# Fitting a nanobody to phosphoribosyl-ATP diphosphatase

Our target is a bacterial phosphoribosyl-ATP diphosphatase: MSQIFKELEQMIAERQKQNEPRFYTCRLLTEGTLVERKVNEEAYELIEAAFKGQRGDILYEATDLIFHFLVLLRKYGISLEEIEKELRKRRKDHENR

Our starting binder is a nanobody of 118 residues: QVQLQESGGGLVQAGGSLRLSCAASGYFRDIDSIGWYRQAPGKEREFVAAIDSGGRTYYADSVKGRFTISRDNAKNTVYLQMNSLKPEDTAVYYCAAEEKIFDRPAYWGQGTQVTVSS

Here is the predicted structure of the unmutated complex.
């Protein structure tokens, strides 16, 4: 797993512990369905960027989507490590079939 | 990128009032909030107040009830109304813009001096 993604995940976890509403990450983690709506919005913006074919915009919107996705995972107590394990498990199951 | 320019600092007597302005320009796509920090001599820079993109306001405990942050979207300007000023409010006041990702100040103004005499 890339070190920058682990660092971002750690920052999100620290913000969750702080629980200070002035921080955007804290609001995403605690306000109703905010992070879920933001993931949906950023996914739509990424798709729009893809239709336009502008590489810089695709990268920008994909980065925003990844950030909000990590916050959503944290809200439900899921780590990137668990996602990695799930992917490896599915790959191994296909190989043994 | 974002540029921030503070104004409105000065010398005021205890109990007085002062209004700081932060004129913002540039590209705000990544910005969650604009706010104020202050730094007194020999101390670390500390949070004072912020206003987020939805218009919600946040205050440090030491200034609640005395300071009011507001925004004029037409002018891209954020204001800090400082009432009932105390000598301990003496500091350089910095406007800052916080990015959504990493939740930290990414852009700073040059600062404006506020001095409260007893």
């Amino acid at each position: 797993m890339s070190q920058i993604f682990k660092e971002l995940e750690q920052m999100i976890a620290e913000r969750q512990k702080q629980n200070e509403p002035r921080f955007y990450t804290c609001r995403l983690l605690t306000e109703g369905t905010l992070v879920e709506r933001k993931v949906n919005e950023e996914a739509y913006e990424l798709i729009e960027a893809a239709f336009k074919g502008q590489r810089g915009d695709i990268l920008y919107e994909a980065t925003d989507l990844i950030f909000h996705f990590l916050v959503l995972l944290r809200k439900y107590g899921i780590s990137l490590e668990e996602i990695e394990k799930e992917l490896r498990k599915r790959r191994k199951d296909h190989e043994n079939r | 990128q974002v540029q921030l320019q503070e104004s409105g600092g000065g010398l005021v007597q205890a109990g007085g009032s002062l209004r700081l302005s932060c004129a913002a320009s540039g590209y705000f796509r990544d910005i969650d909030s604009i706010g104020w920090y202050r730094q007194a001599p020999g101390k670390e820079r500390e949070f004072v107040a912020a206003i987020d993109s939805g218009g919600r306001t946040y205050y440090a405990d030491s200034v609640k009830g005395r300071f009011t942050i507001s925004r004029d979207n037409a002018k891209n300007t954020v204001y800090l109304q400082m009432n009932s000023l105390k000598p301990e409010d003496t500091a350089v006041y910095y406007c800052a813009a916080e990015e959504k990702i990493f939740d930290r100040p990414a852009y700073w103004g040059q600062g404006t001096q506020v001095t409260v005499s007893s």

The site is built from helices and loops. The target offers nonpolar side chains at L8, M11 and F67, a positive charge at R15, and a stretch from P21 to R27 that mixes aromatic rings with arginines. Its Y60 has acidic neighbors, E61 and D64. Numbering runs sequentially along each chain and follows no antibody scheme.

Each candidate makes one or two swaps in the working design, meaning the best so far, and is compared with it. All structures and outcomes here are computed, by comparing predicted interfaces, and none is measured.

## CDR1 and the tip of CDR3

We begin with D30I in CDR1, and computed binding goes down. The aspartate rests against the target's Y60 and hydrogen-bonds to it. Isoleucine still rests there, now with a backbone hydrogen bond, and removes a negative charge near the target's D64. That relief sounds attractive, but the polar side chain seems to be worth more.

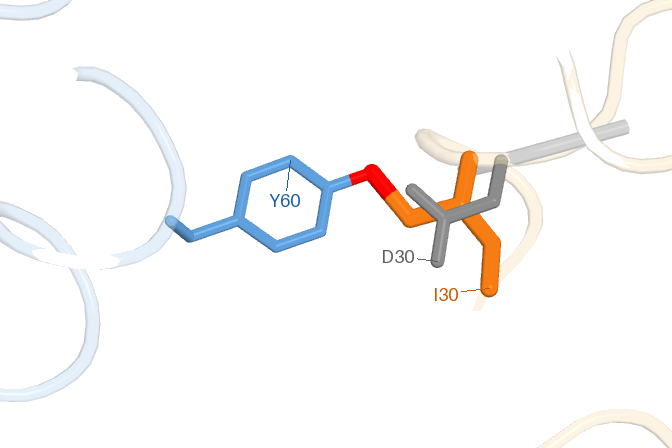
D30I beside the target's Y60, with the old side chain in gray, the new one in orange and target residues in blue. Each close-up shows one of several predicted models, with close polar atoms joined by dashes; the text follows the consensus of the predictions, so the two can differ.

Over in CDR3, F102D ranks lower. Phenylalanine lies against the target's L8, whereas aspartate finds no lasting partner. A likely reason is that a charged group, which prefers water, is a poor neighbor for this nonpolar patch.

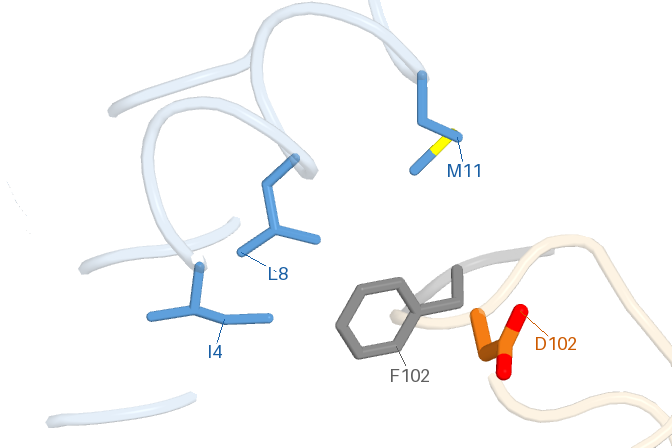
F102D with the target's I4, L8 and M11.

Pair R29G in CDR1 with G54L in CDR2, and predicted binding is essentially unchanged. The arginine gives up a salt bridge to the target's E61, along with packing and a hydrogen bond at Y60, which glycine only grazes. Position 54 has no steady contact either way. R29 may matter less than its contacts suggest, but we keep the starting design.

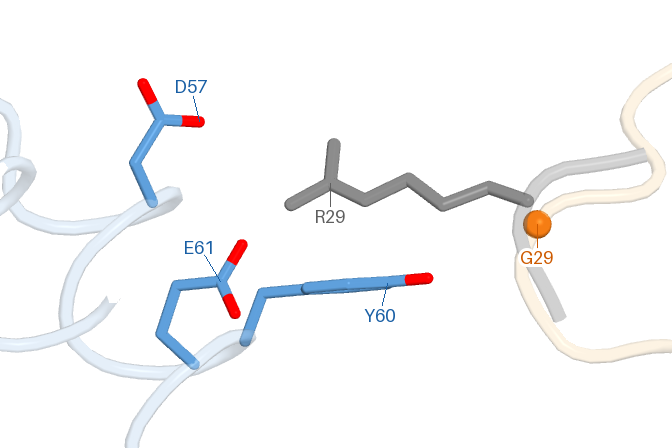
R29G with the target's D57, Y60 and E61.

Lengthening two CDR1 acids, with D30E and D32E, is predicted to be harmless, though no gain. E32 retains its packing on the target's Y24 and its salt bridge to R27, while E30 nearly lets go of the target's Y60. Other contacts come and go, including a new bridge from the binder's R29 to the target's D57, so gains may offset losses.

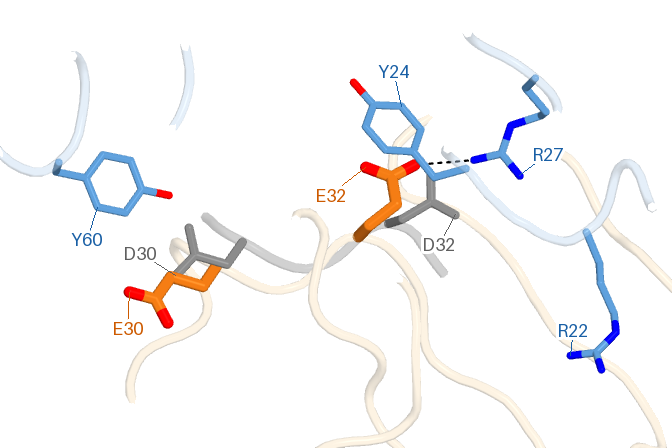
D32E and D30E with the target's R22, Y24, R27 and Y60.

## Around the target's P21 to R27 stretch

With Y58P in CDR2, computed binding drops sharply. Tyrosine covers the target's P21 and R22, but proline reaches only R22, and the binder's E98 loses its salt bridge to that arginine. Proline lacks the broad aromatic face and also constrains the backbone, and either could contribute.

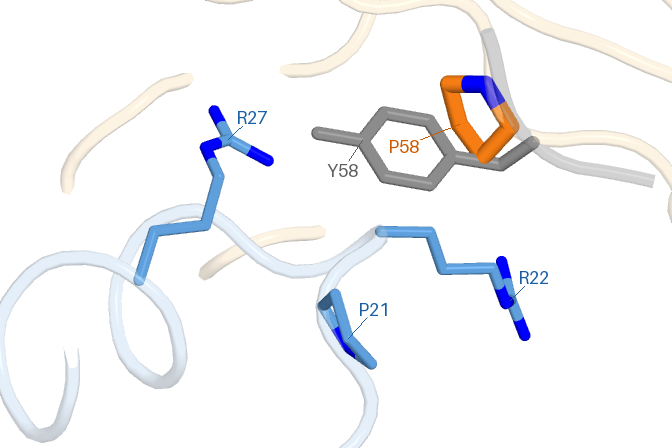
Y58P with the target's P21, R22 and R27.

The CDR3 swap D103V is expected to hurt. Consider what this aspartate does: it forms a salt bridge with the target's R15 and hydrogen-bonds to T25 and to the backbone of Y24 and T25. Valine keeps only packing and a backbone hydrogen bond with R15. Its nonpolar side chain cannot join that network, which probably explains the loss.

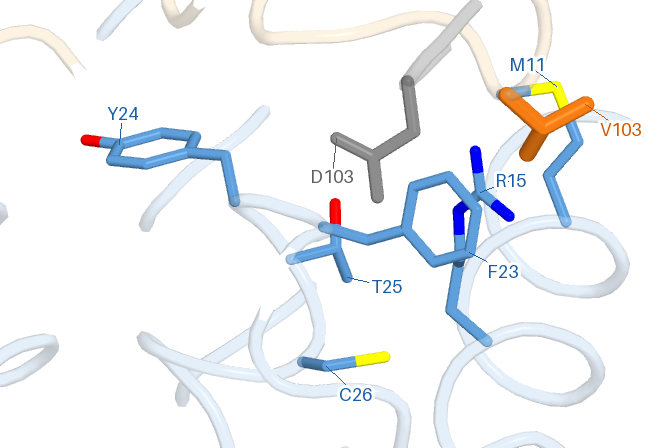
D103V with the target's M11, R15 and F23 through C26.

Back in CDR1, the candidate carrying R29V and D32N ranks lower. Valine loses hold of the target's Y60 and E61. Asparagine stays against the target's Y24, but offers R27 a neutral hydrogen bond in place of a salt bridge. Since glutamate was tolerated at 32, the missing charge is a reasonable suspect, although neither swap is tested alone.

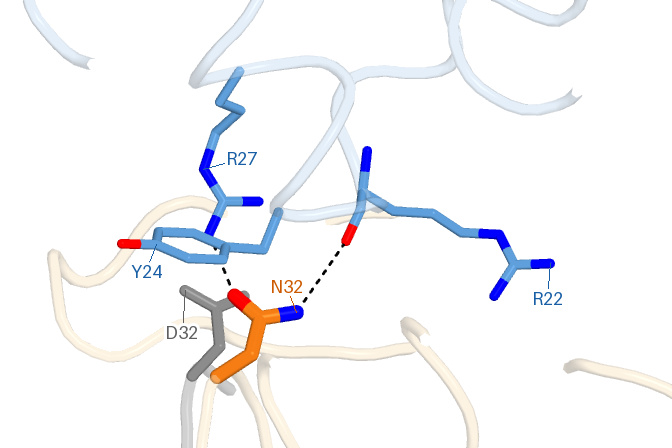
D32N with the target's R22, Y24 and R27.

Combine R29M in CDR1 with K100A in CDR3, and predicted binding is greatly reduced. Methionine only brushes the target's Y60 and cannot bridge to E61. Alanine still meets the target's Y24, as lysine did, and removes a positive charge near the target's K38. These contacts do not explain so large a fall.

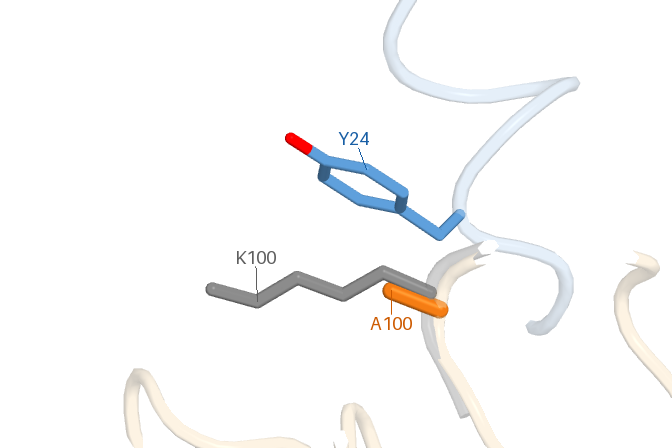
K100A with the target's Y24.

## The CDR3 and CDR2 surfaces

K100Y and D103H, both in CDR3, send computed binding down. Tyrosine keeps the contact with the target's Y24, reaches F67 and hydrogen-bonds to D64. Histidine packs broadly, but loses the salt bridge to the target's R15 and the bond to the Y24 backbone. The added contacts may not repay the weakened polar network.

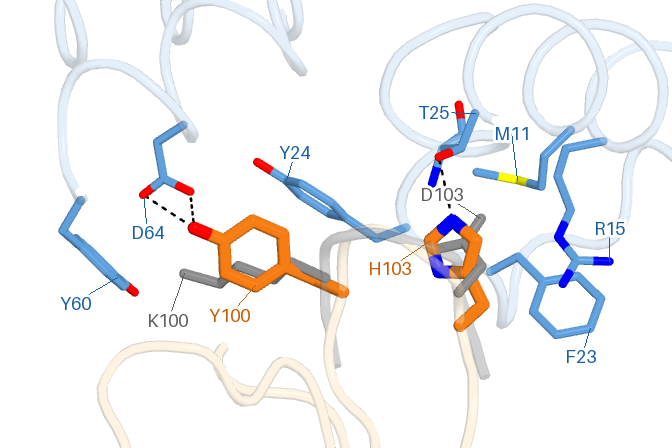
D103H and K100Y with the target's M11, R15, F23, Y24, T25, Y60 and D64.

Next, R56K in CDR2 with F102V in CDR3 is predicted to be harmful. Lysine keeps the charge but loses arginine's salt bridge to the target's E31. Valine leaves the target's L8 and just skims M11, while the neighboring binder residue D103 loses its bond to the target's T25 backbone. We cannot say which swap costs more.

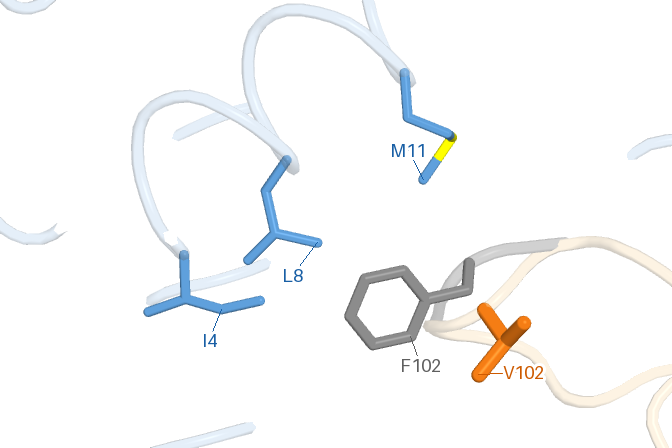
F102V with the target's I4, L8 and M11.

The candidate with R29H in CDR1 and Y58L in CDR2 ranks far lower. The original residues engage the target's Y60 and E61, and its P21 and R22, respectively. After the swaps, the nanobody cannot be placed reliably, so we have no new contacts to read. The result fits a need for tyrosine at 58 without proving it.

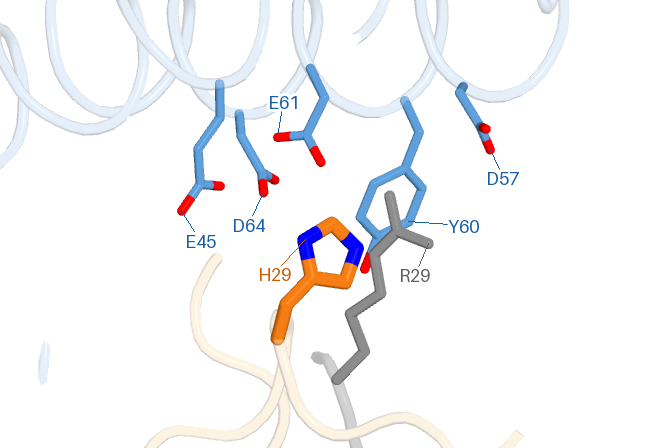
R29H with the target's E45, D57, Y60, E61 and D64.

Now take E99L and F102G in CDR3: predicted binding is improved. Position 99 has no steady target contact before or after. Glycine gives up the ring's packing on the target's L8 and sits lightly near M11, R15 and F67. Elsewhere, the binder's D30 is no longer close to the target's like-charged D64. The contacts offer little else to explain the gain, though a more flexible loop might settle more easily. Both swaps enter the working design.

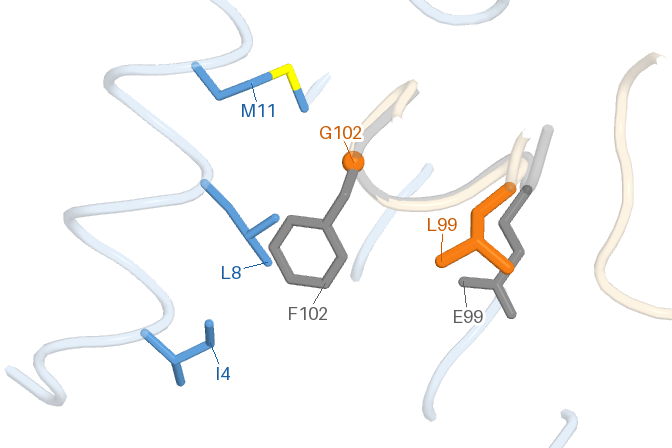
F102G and E99L with the target's I4, L8 and M11.

On that background, Y58R in CDR2 plus D103G in CDR3 is expected to hurt badly. No trustworthy arrangement of the complex emerges. The pair removes both the ring that covered the target's P21 and R22 and the carboxylate that held R15, Y24 and T25, so it plausibly takes away two anchors at once.

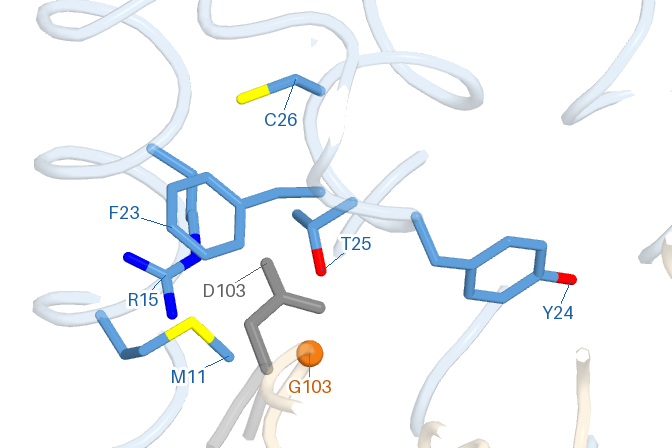
D103G with the target's M11, R15 and F23 through C26.

## Beside the target's Y60 and along CDR3

With R29G in CDR1 and A106G in CDR3, computed binding goes up. Glycine at 29 again trades the bonds to the target's Y60 and E61 for a glancing contact, and neither residue at 106 engages the target. The contacts do not account for the gain. R29G was neutral with a different partner and background, so we credit the pair and carry both forward.

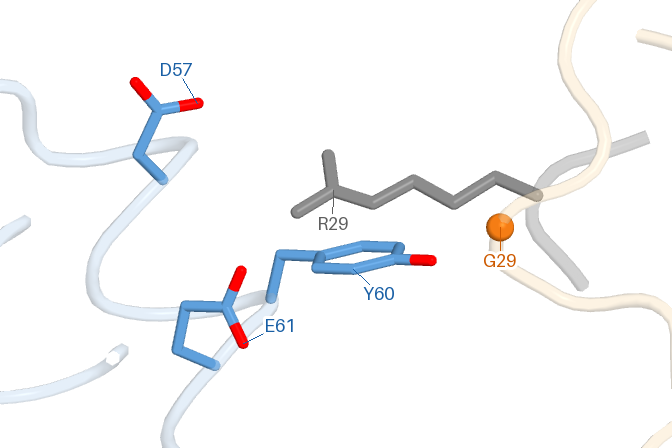
R29G with the target's D57, Y60 and E61.

Restoring two original residues, through G29R and G102F, reduces predicted binding. Arginine regains its salt bridge to the target's E61, and phenylalanine settles against I4 and L8, where both glycines had made only faint contact with the target. However, the binder's D103 loses its bond to the target's Y24 backbone. Perhaps the added bulk disturbs a more valuable interaction.

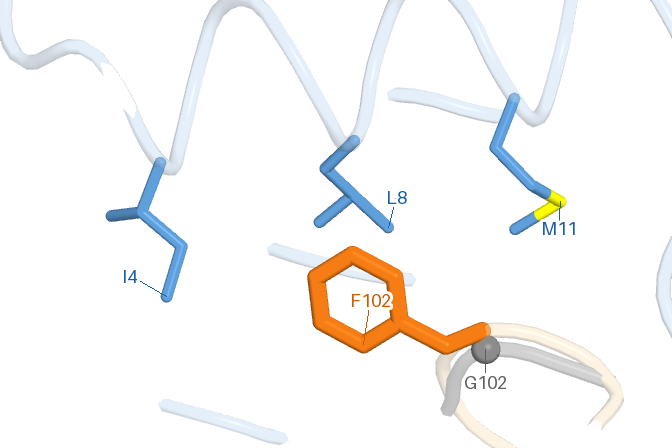
G102F with the target's I4, L8 and M11.

The CDR3 swap E98I ranks higher and joins the working design. By now, the glutamate that once formed a salt bridge with the target's R22 scarcely reaches it. Isoleucine makes no steady contact, and the binder's D103 loses a backbone hydrogen bond to the target's R15. Nothing here explains the benefit directly, so it may come from the loop's own shape.

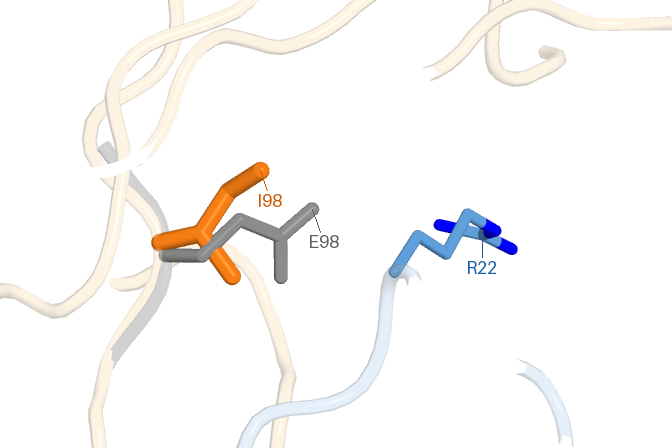
E98I with the target's R22.

With I101F, also in CDR3, computed binding falls steeply. Isoleucine sits against the target's F67, and phenylalanine keeps that contact while adding L8. Meanwhile, the binder's Y27 loses a hydrogen bond to the target's Y60. One reading is that the larger ring shifts the nanobody, at a cost elsewhere in the interface.

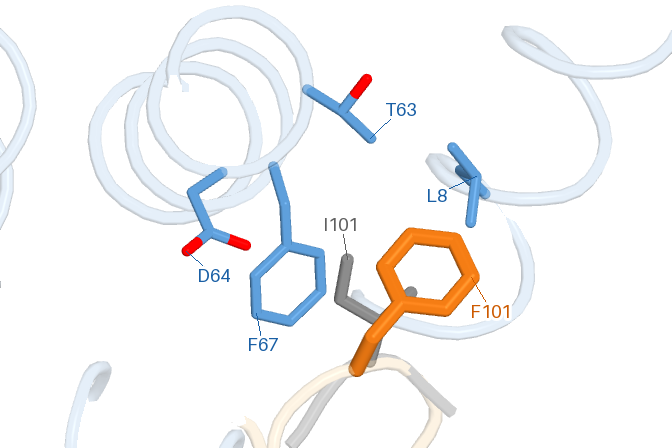
I101F with the target's L8, T63, D64 and F67.

## The whole interface

The best design carries R29G, E98I, E99L, F102G and A106G. It ranks far above the start, and its interface is predicted with confidence.

Here is its sequence: QVQLQESGGGLVQAGGSLRLSCAASGYFGDIDSIGWYRQAPGKEREFVAAIDSGGRTYYADSVKGRFTISRDNAKNTVYLQMNSLKPEDTAVYYCAAILKIGDRPGYWGQGTQVTVSS

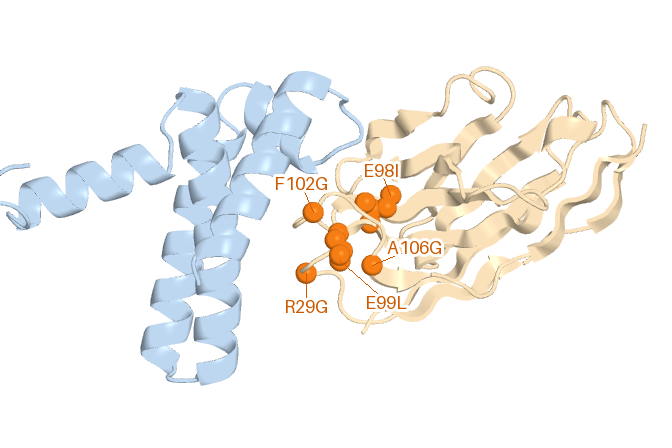
The final complex, with the target in pale blue, the binder in pale orange and side chains that differ from the start as orange spheres.

So what does this target want? The predictions favor aspartate at binder position 103, pairing with the target's R15 and bonding to the Y24 and T25 backbone. They favor tyrosine at 58 across the target's P21 and R22, isoleucine at 101 against its F67, and aspartate over isoleucine at 30 beside its Y60. Single swaps support each of these choices.

Paired swaps suggest, less firmly, keeping an acid at 32 for the target's R27, arginine at 56 for its E31, and lysine at 100 against its Y24. Around these contacts, the favored binder has glycines at 29, 102 and 106 and nonpolar residues at 98 and 99, though only the gain at 98 is isolated.

The predictions argue against proline at 58, a bulky ring at 101, an acid at 102 and losing the carboxylate at 103. They also caution against adding bulk just to make more contacts: here, computed binding improves when the anchors stay and the residues around them change.